Designing an antibody Fv against a VRR-NUC domain-containing protein

Our target is a VRR-NUC domain-containing protein, or possibly one domain of it. The site combines a helix near its C-terminus, the tail that follows, and several loops.

Here is the target: MTPLAPRCTHKKSNTAGQGSESQEQQALFAWWALAGPKLCPDRPAPVMYAIPNGGRRDAITGARLKAEGVLAGVPDIFLAVPAHGYAGLYIELKRRNGGRVSPAQKLVMQRLRSHGYACTVCHGCEAAINAIQSYLLWGEVFDGD

And here is the starting Fv: VH: QVQLQQSGAELVKPGASVKLSCKASGYTFTDYRMYWVKQRPGQGLEWIGEIQTGTGYANFNEKFKSKATLTVDKSSSTAYMQLSSLTSEDSAVYYCTRVSKNSYWGQGTLVTVSA VL: DIQMTQSPASLSVSVGETVTITCRASENIYNQLAWYQQKQGKSPQLLVYAANHLADGVPSRFSGSGSGTQYSLKINSLQSEDFGSYYCQHLFISSSTFGGGTKLEIK

Predicted starting complex, target first:
């Protein structure tokens, strides 16, 4: 029996979308936990993971993360599944309404593309689901500017 | 130029098996899944299944799980479909197709099952 | 498995007219739907992928639209070479389903 495709669901925030990027990312990974094995059935668990982008609590924490190799502008998520000649898919996840790609993010993504990675910007979990499926099925990579 | 060249027409008896081939050229064979599609005369398209060409893992439409077996030979860039226990219901054209935004289809292989 | 309901089953129209063919999926398919054209005696050819992206070489009079469970193929200003059969297809990595088809005939 094929299970129902999971939906992007998350608790509604009482503040104007504060934390909504985190909620979208949590919903995406909940979806992936159920859908990922079906999208790549020939492997034990296919790998998708979040990339810490240097949340700064204070100057000491920020300096330590930079010294540990955190690179500003790296997309939030990497799908470590090669497809259609790409070595994998990087996803920059933004909230559904708003969020812009910074110049640093654009530069890092262009460098990643030059090395054979796909990169996309997604506004919300459903956009990311569409992007992952389109990457895996069609080799289509949507530029989310 | 991407090409999917399928094997020639088959005339077979009920109860027999047949193995159809689909040879790919012009691209990296293991980068794309291969789908197989059935079309009976005057009828629509039916998805039989797909094979992940890099690993050999196949997934099937439930209707065809006991009918079809999918395999690949990576060294020759060739996908195969074996159809078993043939009946008149299996008389059809069978296509292979590479799934991507630049879709390519084989020319089809006619299988005729006749006593 | 996802059910795909394609309509109409056949359609009789004149050159120059505009045609819309629809497919309904039994559940959200996240725009993972393709449209194909098949002329008699030939292999199918991809027209649209991912619901609304035109395949290379396909004339701009073809367009796809829709989301969720409802999808459409539109053909503006039909040409004589556009007559034939049309199929939608839902694709998921582990499964796929074709719609029943639409035969587009000269009126």
């Amino acid at each position: 029996m094929t299970p129902l495709a999971p939906r992007c669901t998350h608790k509604k925030s009482n503040t104007a979308g504060q934390g909504s990027e985190s909620q979208e990312q949590q919903a995406l990974f909940a979806w992936w936990a159920l859908a990922g094995p079906k999208l790549c059935p020939d492997r034990p668990a296919p790998v998708m993971y979040a990339i810490p982008n240097g949340g700064r609590r204070d100057a000491i924490t920020g300096a330590r993360l930079k010294a540990e190799g955190v690179l500003a502008g790296v997309p939030d998520i990497f799908l470590a599944v090669p497809a259609h000649g790409y070595a994998g898919l990087y996803i920059e996840l933004k909230r559904r309404n708003g969020g812009r790609v910074s110049p640093a993010q654009k530069l890092v993504m262009q460098r990643l593309r030059s090395h054979g990675y796909a990169c996309t910007v997604c506004h919300g979990c459903e956009a990311a689901i569409n992007a992952i499926q389109s990457y895996l099925l069609w080799g289509e990579v949507f530029d989310g500017d | 130029q991407v090409q999917l060249q399928q094997s020639g027409a088959e005339l077979v008896k009920p109860g027999a098996s047949v193995k159809l081939s689909c040879k790919a050229s012009g691209y990296t064979f293991t980068d794309y899944r291969m789908y197989w599609v059935k079309q009976r005369p005057g009828q629509g398209l039916e998805w039989i299944g797909e094979i992940q060409t890099g690993t050999g893992y196949a997934n099937f439409n439930e209707k065809f799980k006991s009918k079809a077996t999918l395999t690949v030979d990576k060294s020759s860039s060739t996908a195969y479909m074996q159809l078993s226990s043939l009946t008149s219901e299996d008389s059809a054209v069978y296509y292979c197709t590479r799934v991507s935004k630049n879709s390519y289809w084989g020319q089809g292989t006619l299988v005729t099952v006749s006593a | 498995d996802i059910q795909m309901t394609q309509s109409p089953a056949s359609l009789s129209v004149s050159v120059g007219e505009t045609v819309t063919i629809t497919c309904r999926a039994s559940e959200n398919i996240y725009n993972q739907l393709a449209w194909y054209q098949q002329k008699q005696g030939k292999s199918p050819q991809l027209l649209v992928y991912a619901a609304n992206h035109l395949a290379d070489g396909v004339p701009s009079r073809f367009s796809g639209s829709g989301s969720g469970t409802q999808y459409s193929l539109k053909i503006n200003s039909l040409q004589s070479e556009d007559f034939g059969s049309y199929y939608c297809q839902h694709l998921f990595i582990s499964s796929s389903t074709f719609g029943g088809g639409t035969k587009l005939e000269i009126k």

No experiment stands behind what follows: structures and outcomes alike are predictions. Numbering runs sequentially along each chain. Binder residues carry the label VH or VL, and the rest are the target's.

At the outset, VH meets the loops around Pro41 and His84, VL lies against the helix bearing Gln133, and both chains touch Trp138. Each round is compared with the baseline, the best design so far.

We begin with isoleucine in place of VH Asn59 and phenylalanine in place of VL Ala34, and the predicted call is much worse. VH Asn59, in CDR-H2, has no stable contact, while VL Ala34, in CDR-L1, rests against Trp138. The variant cannot be placed reliably on the target. A phenyl ring may crowd Trp138 where a methyl group fits, though either substitution could be responsible.

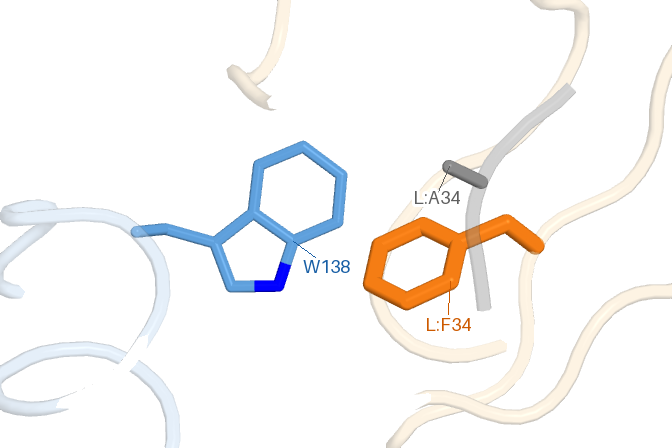
Phenylalanine in place of VL Ala34 beside Trp138, with the old side chain gray, the new one orange and target residues blue. The close-ups each come from a single predicted structure, whose polar contacts are dashed; only those that persist from model to model count as bonds in the text.

Next come asparagine in place of VH Val99, tyrosine in place of VL Ala34 and asparagine in place of VL His53. The predicted effect on binding is a large reduction. In the baseline, VH Val99 in CDR-H3 joins VL Ala34 against Trp138, and VL His53 in CDR-L2 touches Phe142. No trustworthy pose emerges; added bulk and polarity may suit those aromatic neighbours poorly.

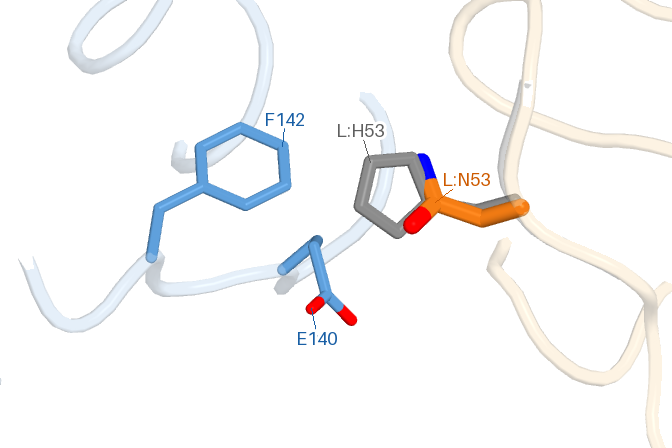
Asparagine in place of VL His53, laid onto the earlier pose near Glu140 and Phe142.

Asparagine in place of VL Tyr30, with arginine in place of VL His53, is flagged as probably tighter than the baseline. In CDR-L1, the tyrosine hydrogen-bonds to the Pro6 backbone and leans on Glu126 and Ile129; the shorter amide touches Pro6 and hydrogen-bonds to Asn130 and Gln133. The arginine keeps the Phe142 contact and adds a salt bridge to Glu140. Both plausibly match their polar partners better.

The pose also shifts. VH Arg33 trades its hydrogen bond to the Leu39 backbone for one to the Leu137 backbone, VH Ser100 gains one to His84, and VH Val99 leaves Trp138. This pair becomes the baseline.

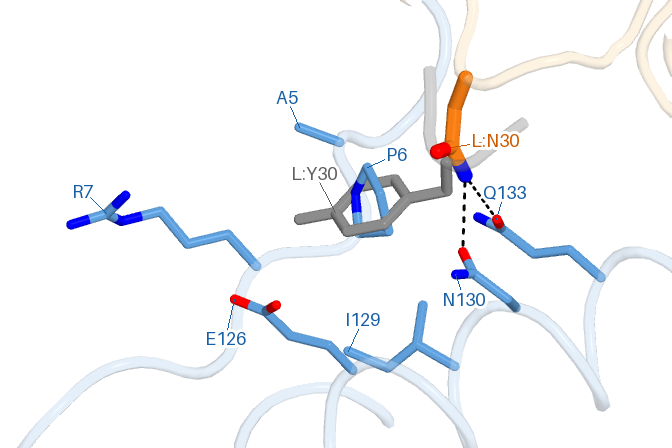
Asparagine in place of VL Tyr30, with Pro6, Glu126, Ile129, Asn130 and Gln133.

Lysine in place of VH Asp31, glycine in place of VH Tyr35 and glutamate in place of VL Ile93 produce much looser predicted binding. In CDR-H1, the lysine touches Gly85 but loses the backbone hydrogen bond to His84, and the glycine gives up a faint Leu137 contact. In CDR-L3, the glutamate meets Lys38, abandoning Leu39, Pro41, Leu136 and Leu137, a greasy patch unlikely to welcome charge. The pose moves, and VH Ser100 loses its hydrogen bonds to His84 and the Trp138 backbone.

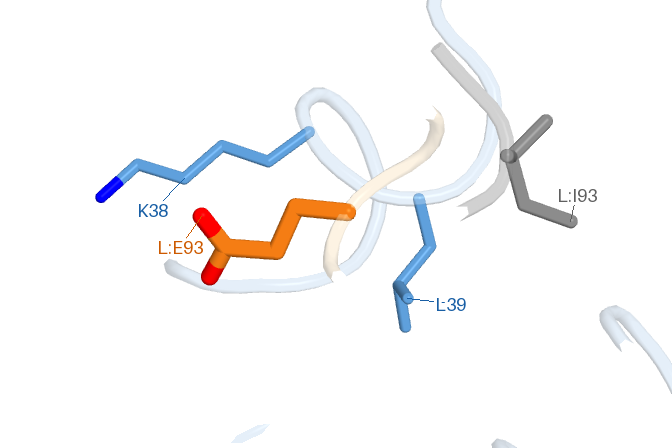
Glutamate in place of VL Ile93 near Lys38 and Leu39, with the old binder laid onto the new pose.

With alanine in place of VH Arg33, serine in place of VL Glu27 and valine in place of VL Arg53, the model comes out far worse than the baseline. It finds no dependable pose. VL Glu27, in CDR-L1, ordinarily touches Thr2. The likelier cost lies with the arginines, since neither replacement side chain can bond to the Leu137 backbone or pair with Glu140.

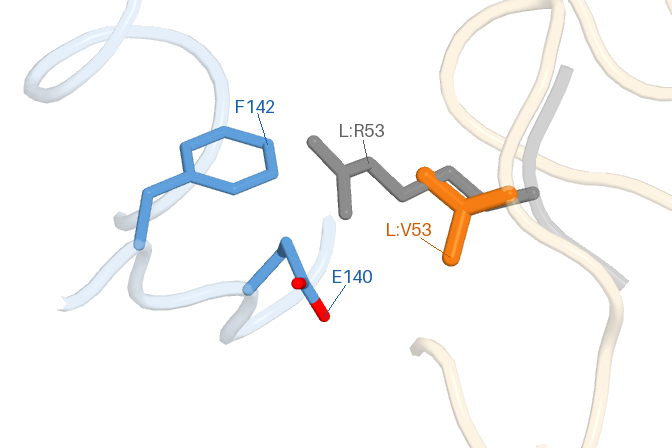
Valine in place of VL Arg53, with Glu140 and Phe142.

With histidine in place of VH Arg33, leucine in place of VH Tyr57 and tyrosine in place of VH Lys101, the predicted hold loosens sharply. In the baseline, VH Tyr57 in CDR-H2 covers Pro41 and Asp42, while VH Lys101 in CDR-H3 bonds backbone to backbone with Trp138 and forms a salt bridge with Glu140. The variant's placement is uncertain, but histidine lacks arginine's reach and tyrosine lacks lysine's charge.

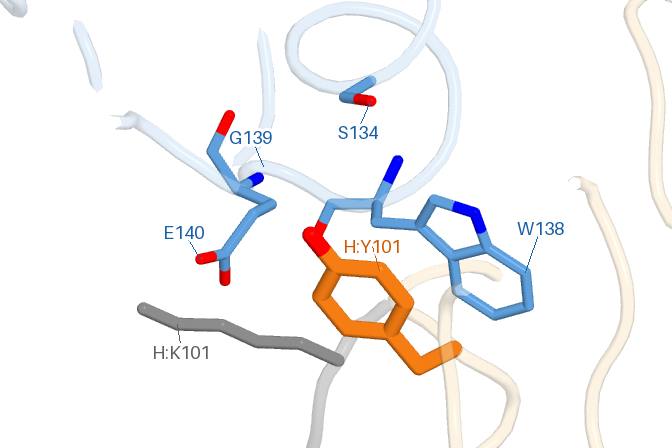
Tyrosine in place of VH Lys101, laid onto the earlier pose near Trp138, Gly139 and Glu140.

For threonine in place of VH Ser100 and tyrosine in place of VH Lys101, the computed call is much worse. Again there is no reliable pose. Threonine retains a hydroxyl, but its extra methyl may disturb the bonds to His84 and Trp138. The tyrosine is shared with the previous round, which casts suspicion on losing the positive charge beside Glu140.

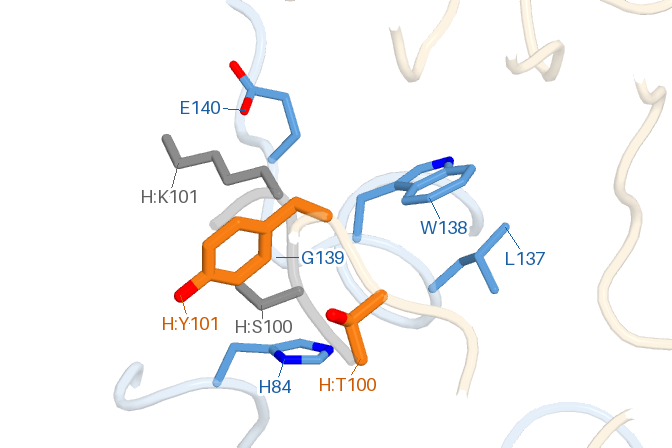
Threonine in place of VH Ser100 and tyrosine in place of VH Lys101, with His84, Trp138 and Glu140.

Now take threonine in place of VH Asp31, histidine in place of VL Leu33 and phenylalanine in place of VL Leu91. The expected effect on binding is a reduction. The threonine only grazes His84, losing the backbone bond and the Gly85 contact. The histidine in CDR-L1 brushes Trp138, and the phenylalanine in CDR-L3 meets Leu137 and Trp138, as the leucines did. VH Val99 regains Trp138 and VL Ile93 reaches Lys38, but VH Arg33 and VH Ser100 lose their hydrogen bonds, apparently a poor trade.

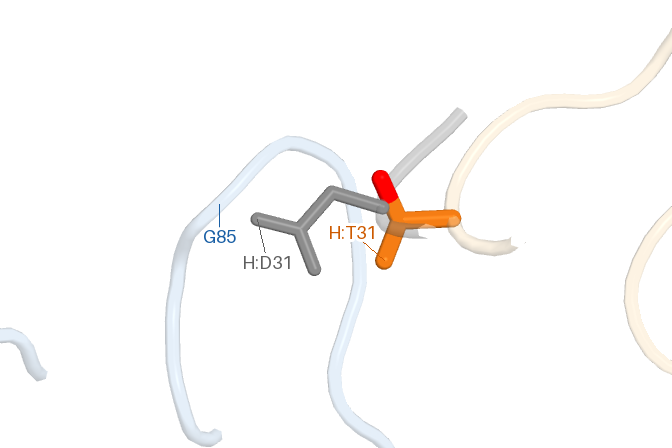
Threonine in place of VH Asp31, with Gly85.

Tryptophan in place of VH Arg33, asparagine in place of VH Lys101 and phenylalanine in place of VL Asn30 are flagged as probably far looser. No convincing pose forms. The substitutions remove the arginine that reaches Leu137, the charge facing Glu140 and the amide that bonds to Asn130 and Gln133. Aromatic bulk seems not to compensate.

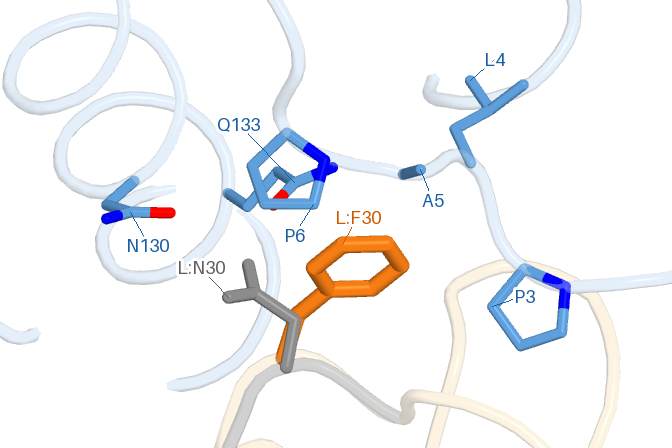
Phenylalanine in place of VL Asn30, laid onto the earlier pose near Pro6, Asn130 and Gln133.

Aspartate in place of VL Tyr49, glutamine in place of VL Arg53 and lysine in place of VL Ile93 produce much weaker modelled binding. VL Tyr49, a framework residue, normally lies against Trp138 and hydrogen-bonds to Glu140. The variant's pose is unresolved, but aspartate could repel Glu140 just as the neighbouring arginine's charge disappears, and lysine brings charge to the leucine patch.

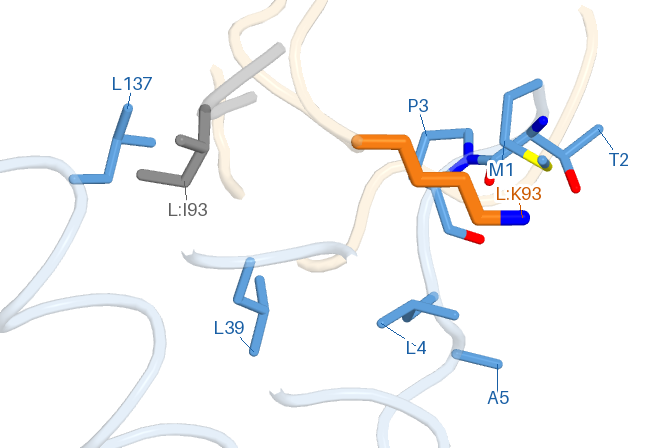
Lysine in place of VL Ile93, laid onto the earlier pose near Leu4, Leu39 and Leu137.

With arginine in place of VH Gln52, histidine in place of VL Arg53 and glutamine in place of VL Phe92, the prediction is about equivalent to the baseline. In CDR-H2, the arginine adds a Pro41 contact and a salt bridge to Asp42, which the glutamine only touched. The histidine keeps Phe142 but loses the Glu140 salt bridge. In CDR-L3, the new glutamine skims Leu4 and Leu137, where phenylalanine pressed on Pro3, Leu4 and Leu39. Gains and losses may cancel, and the baseline stays.

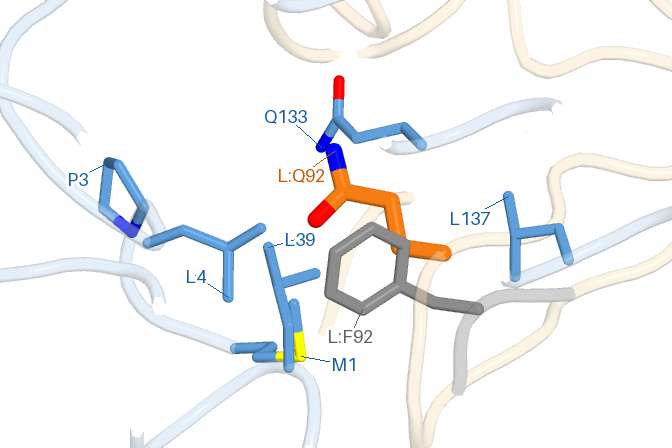
Glutamine in place of VL Phe92, with Pro3, Leu4, Leu39 and Leu137.

With valine in place of VL Ala34, glycine in place of VL Tyr49 and serine in place of VL Arg53, the expected hold loosens greatly. The model cannot settle on a pose. Glycine and serine strip away the side chains that meet Trp138, Glu140 and Phe142, and even valine may be too large beside Trp138.

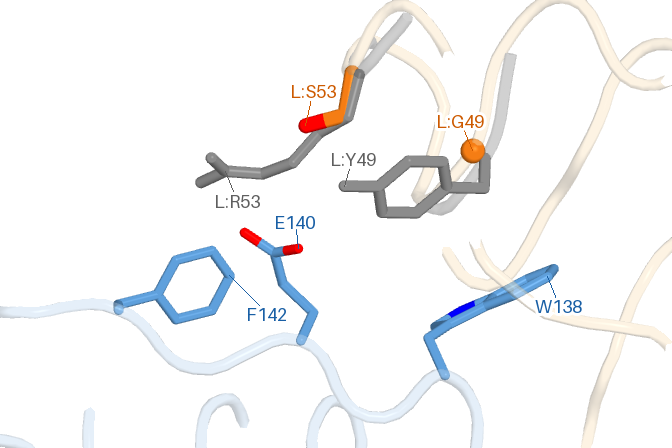
Glycine in place of VL Tyr49 and serine in place of VL Arg53, laid onto the earlier pose near Trp138, Glu140 and Phe142.

For asparagine in place of VH Asp31, tryptophan in place of VH Asn59 and leucine in place of VH Lys101, the predicted call is much worse. No credible pose appears. Leucine cannot pair with Glu140, and tryptophan adds bulk where asparagine just brushes Pro41. Asparagine could in principle keep the backbone bond to His84, so its role is unclear.

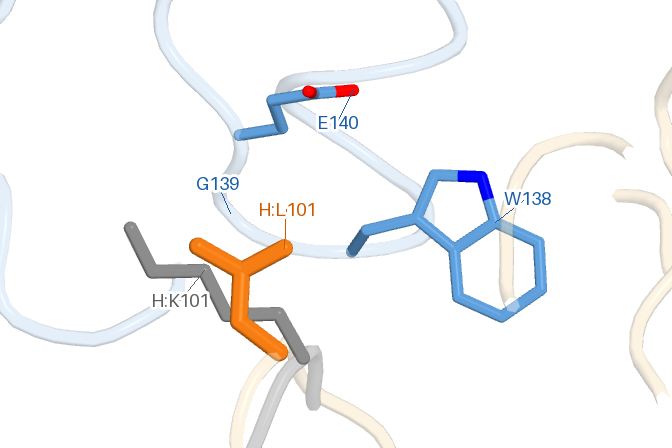
Leucine in place of VH Lys101, with Trp138, Gly139 and Glu140.

Consider valine in place of VH Tyr57, tyrosine in place of VL Ala34 and tryptophan in place of VL Tyr49. The computed effect on binding is a large reduction. Placement is again unreliable. Valine offers less surface to Pro41 and Asp42, while the bigger rings may crowd Trp138, and tryptophan lacks the hydroxyl suited to Glu140.

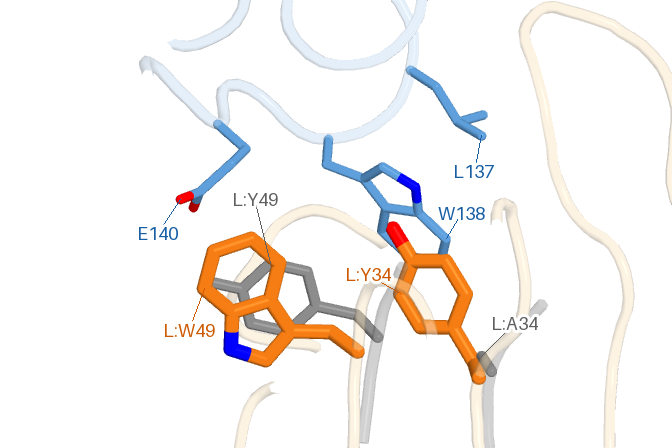
Tyrosine in place of VL Ala34 and tryptophan in place of VL Tyr49, laid onto the earlier pose near Leu137, Trp138 and Glu140.

Arginine in place of VH Gln52, serine in place of VH Thr55 and leucine in place of VL Phe92 are flagged as probably tighter. The arginine again touches Pro41 and pairs with Asp42, and the serine, also in CDR-H2, adds a hydrogen bond to Asp42 where threonine simply rested against it. The leucine gives up phenylalanine's packing and lightly touches Thr2, Pro3 and Leu137. This time VL Arg53 remains, so the gain at Asp42 may come without a loss at Glu140. We carry all three forward.

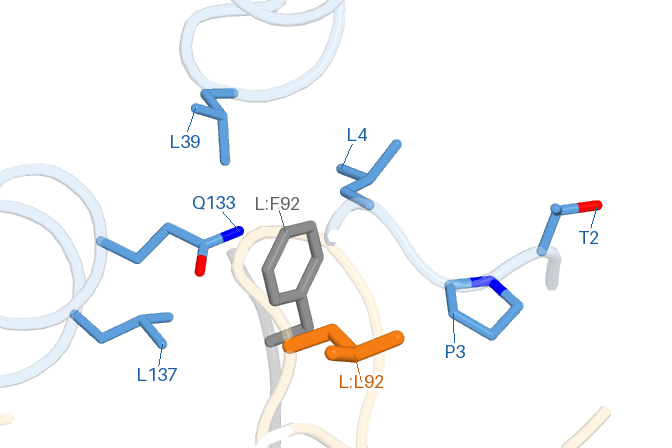
Leucine in place of VL Phe92, with Thr2, Pro3, Leu4, Leu39 and Leu137.

Arginine in place of VH Gly54, glycine in place of VL Leu91 and serine in place of VL Ile93 produce tighter predicted binding. The arginine, in CDR-H2, reaches Pro82 where glycine had no lasting contact, and VL Gln32 gains packing on Gln133. Yet CDR-L3 sheds contacts: its glycine leaves Trp138 and only grazes Leu137, and its serine trades Leu39, Leu136 and Leu137 for glancing touches on Leu4 and Lys38. The contacts do not fully explain the gain. All three are kept.

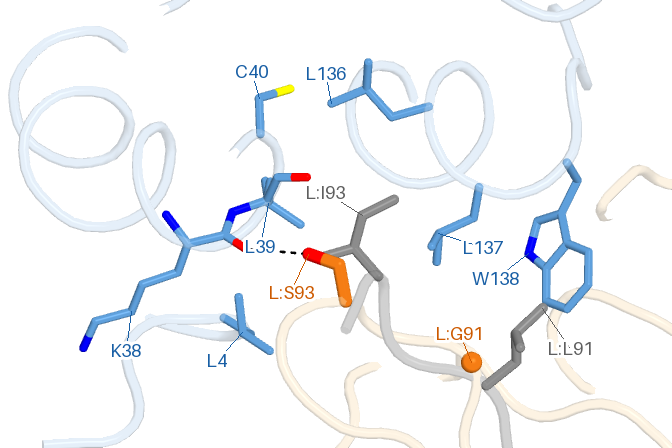
Glycine in place of VL Leu91 and serine in place of VL Ile93, with Leu4, Lys38, Leu39, Leu136, Leu137 and Trp138.

That gives our best design, predicted to bind far better than the start, with moderate confidence in its interface: VH: QVQLQQSGAELVKPGASVKLSCKASGYTFTDYRMYWVKQRPGQGLEWIGEIRTRSGYANFNEKFKSKATLTVDKSSSTAYMQLSSLTSEDSAVYYCTRVSKNSYWGQGTLVTVSA VL: DIQMTQSPASLSVSVGETVTITCRASENINNQLAWYQQKQGKSPQLLVYAANRLADGVPSRFSGSGSGTQYSLKINSLQSEDFGSYYCQHGLSSSSTFGGGTKLEIK

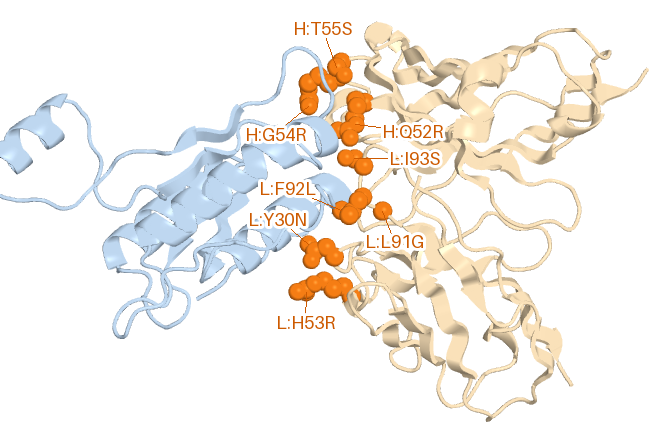
The whole final complex, target pale blue and binder pale orange, with side chains that differ from the start as orange spheres.

So what does this target want? Substitutions always came in groups, so each preference is an inference. Around Trp138, the predictions favor a small VL Ala34, an aromatic VL Tyr49, and hydrogen bonds from VL Gln32 and VH Ser100. They favor positive charge facing the target's acids: VH Lys101 and VL Arg53 at Glu140, and VH Arg52, supported by the hydroxyl of VH Ser55, at Asp42.

They also favor the amide of VL Asn30 at Gln133, the long reach of VH Arg33 to Leu137 and VH Arg54 to Pro82, the ring of VH Tyr57 over Pro41, and VH Asp31 beside His84. CDR-L3 tolerates smaller, uncharged side chains, with VL Leu92 ending up against Leu4, Gln133 and Leu137.

The predictions argue against enlarging VL Ala34, putting charge at VL position 93, or replacing VH Arg33, VH Lys101 or VL Tyr49. Every variant that did so is predicted to bind far more weakly than its baseline.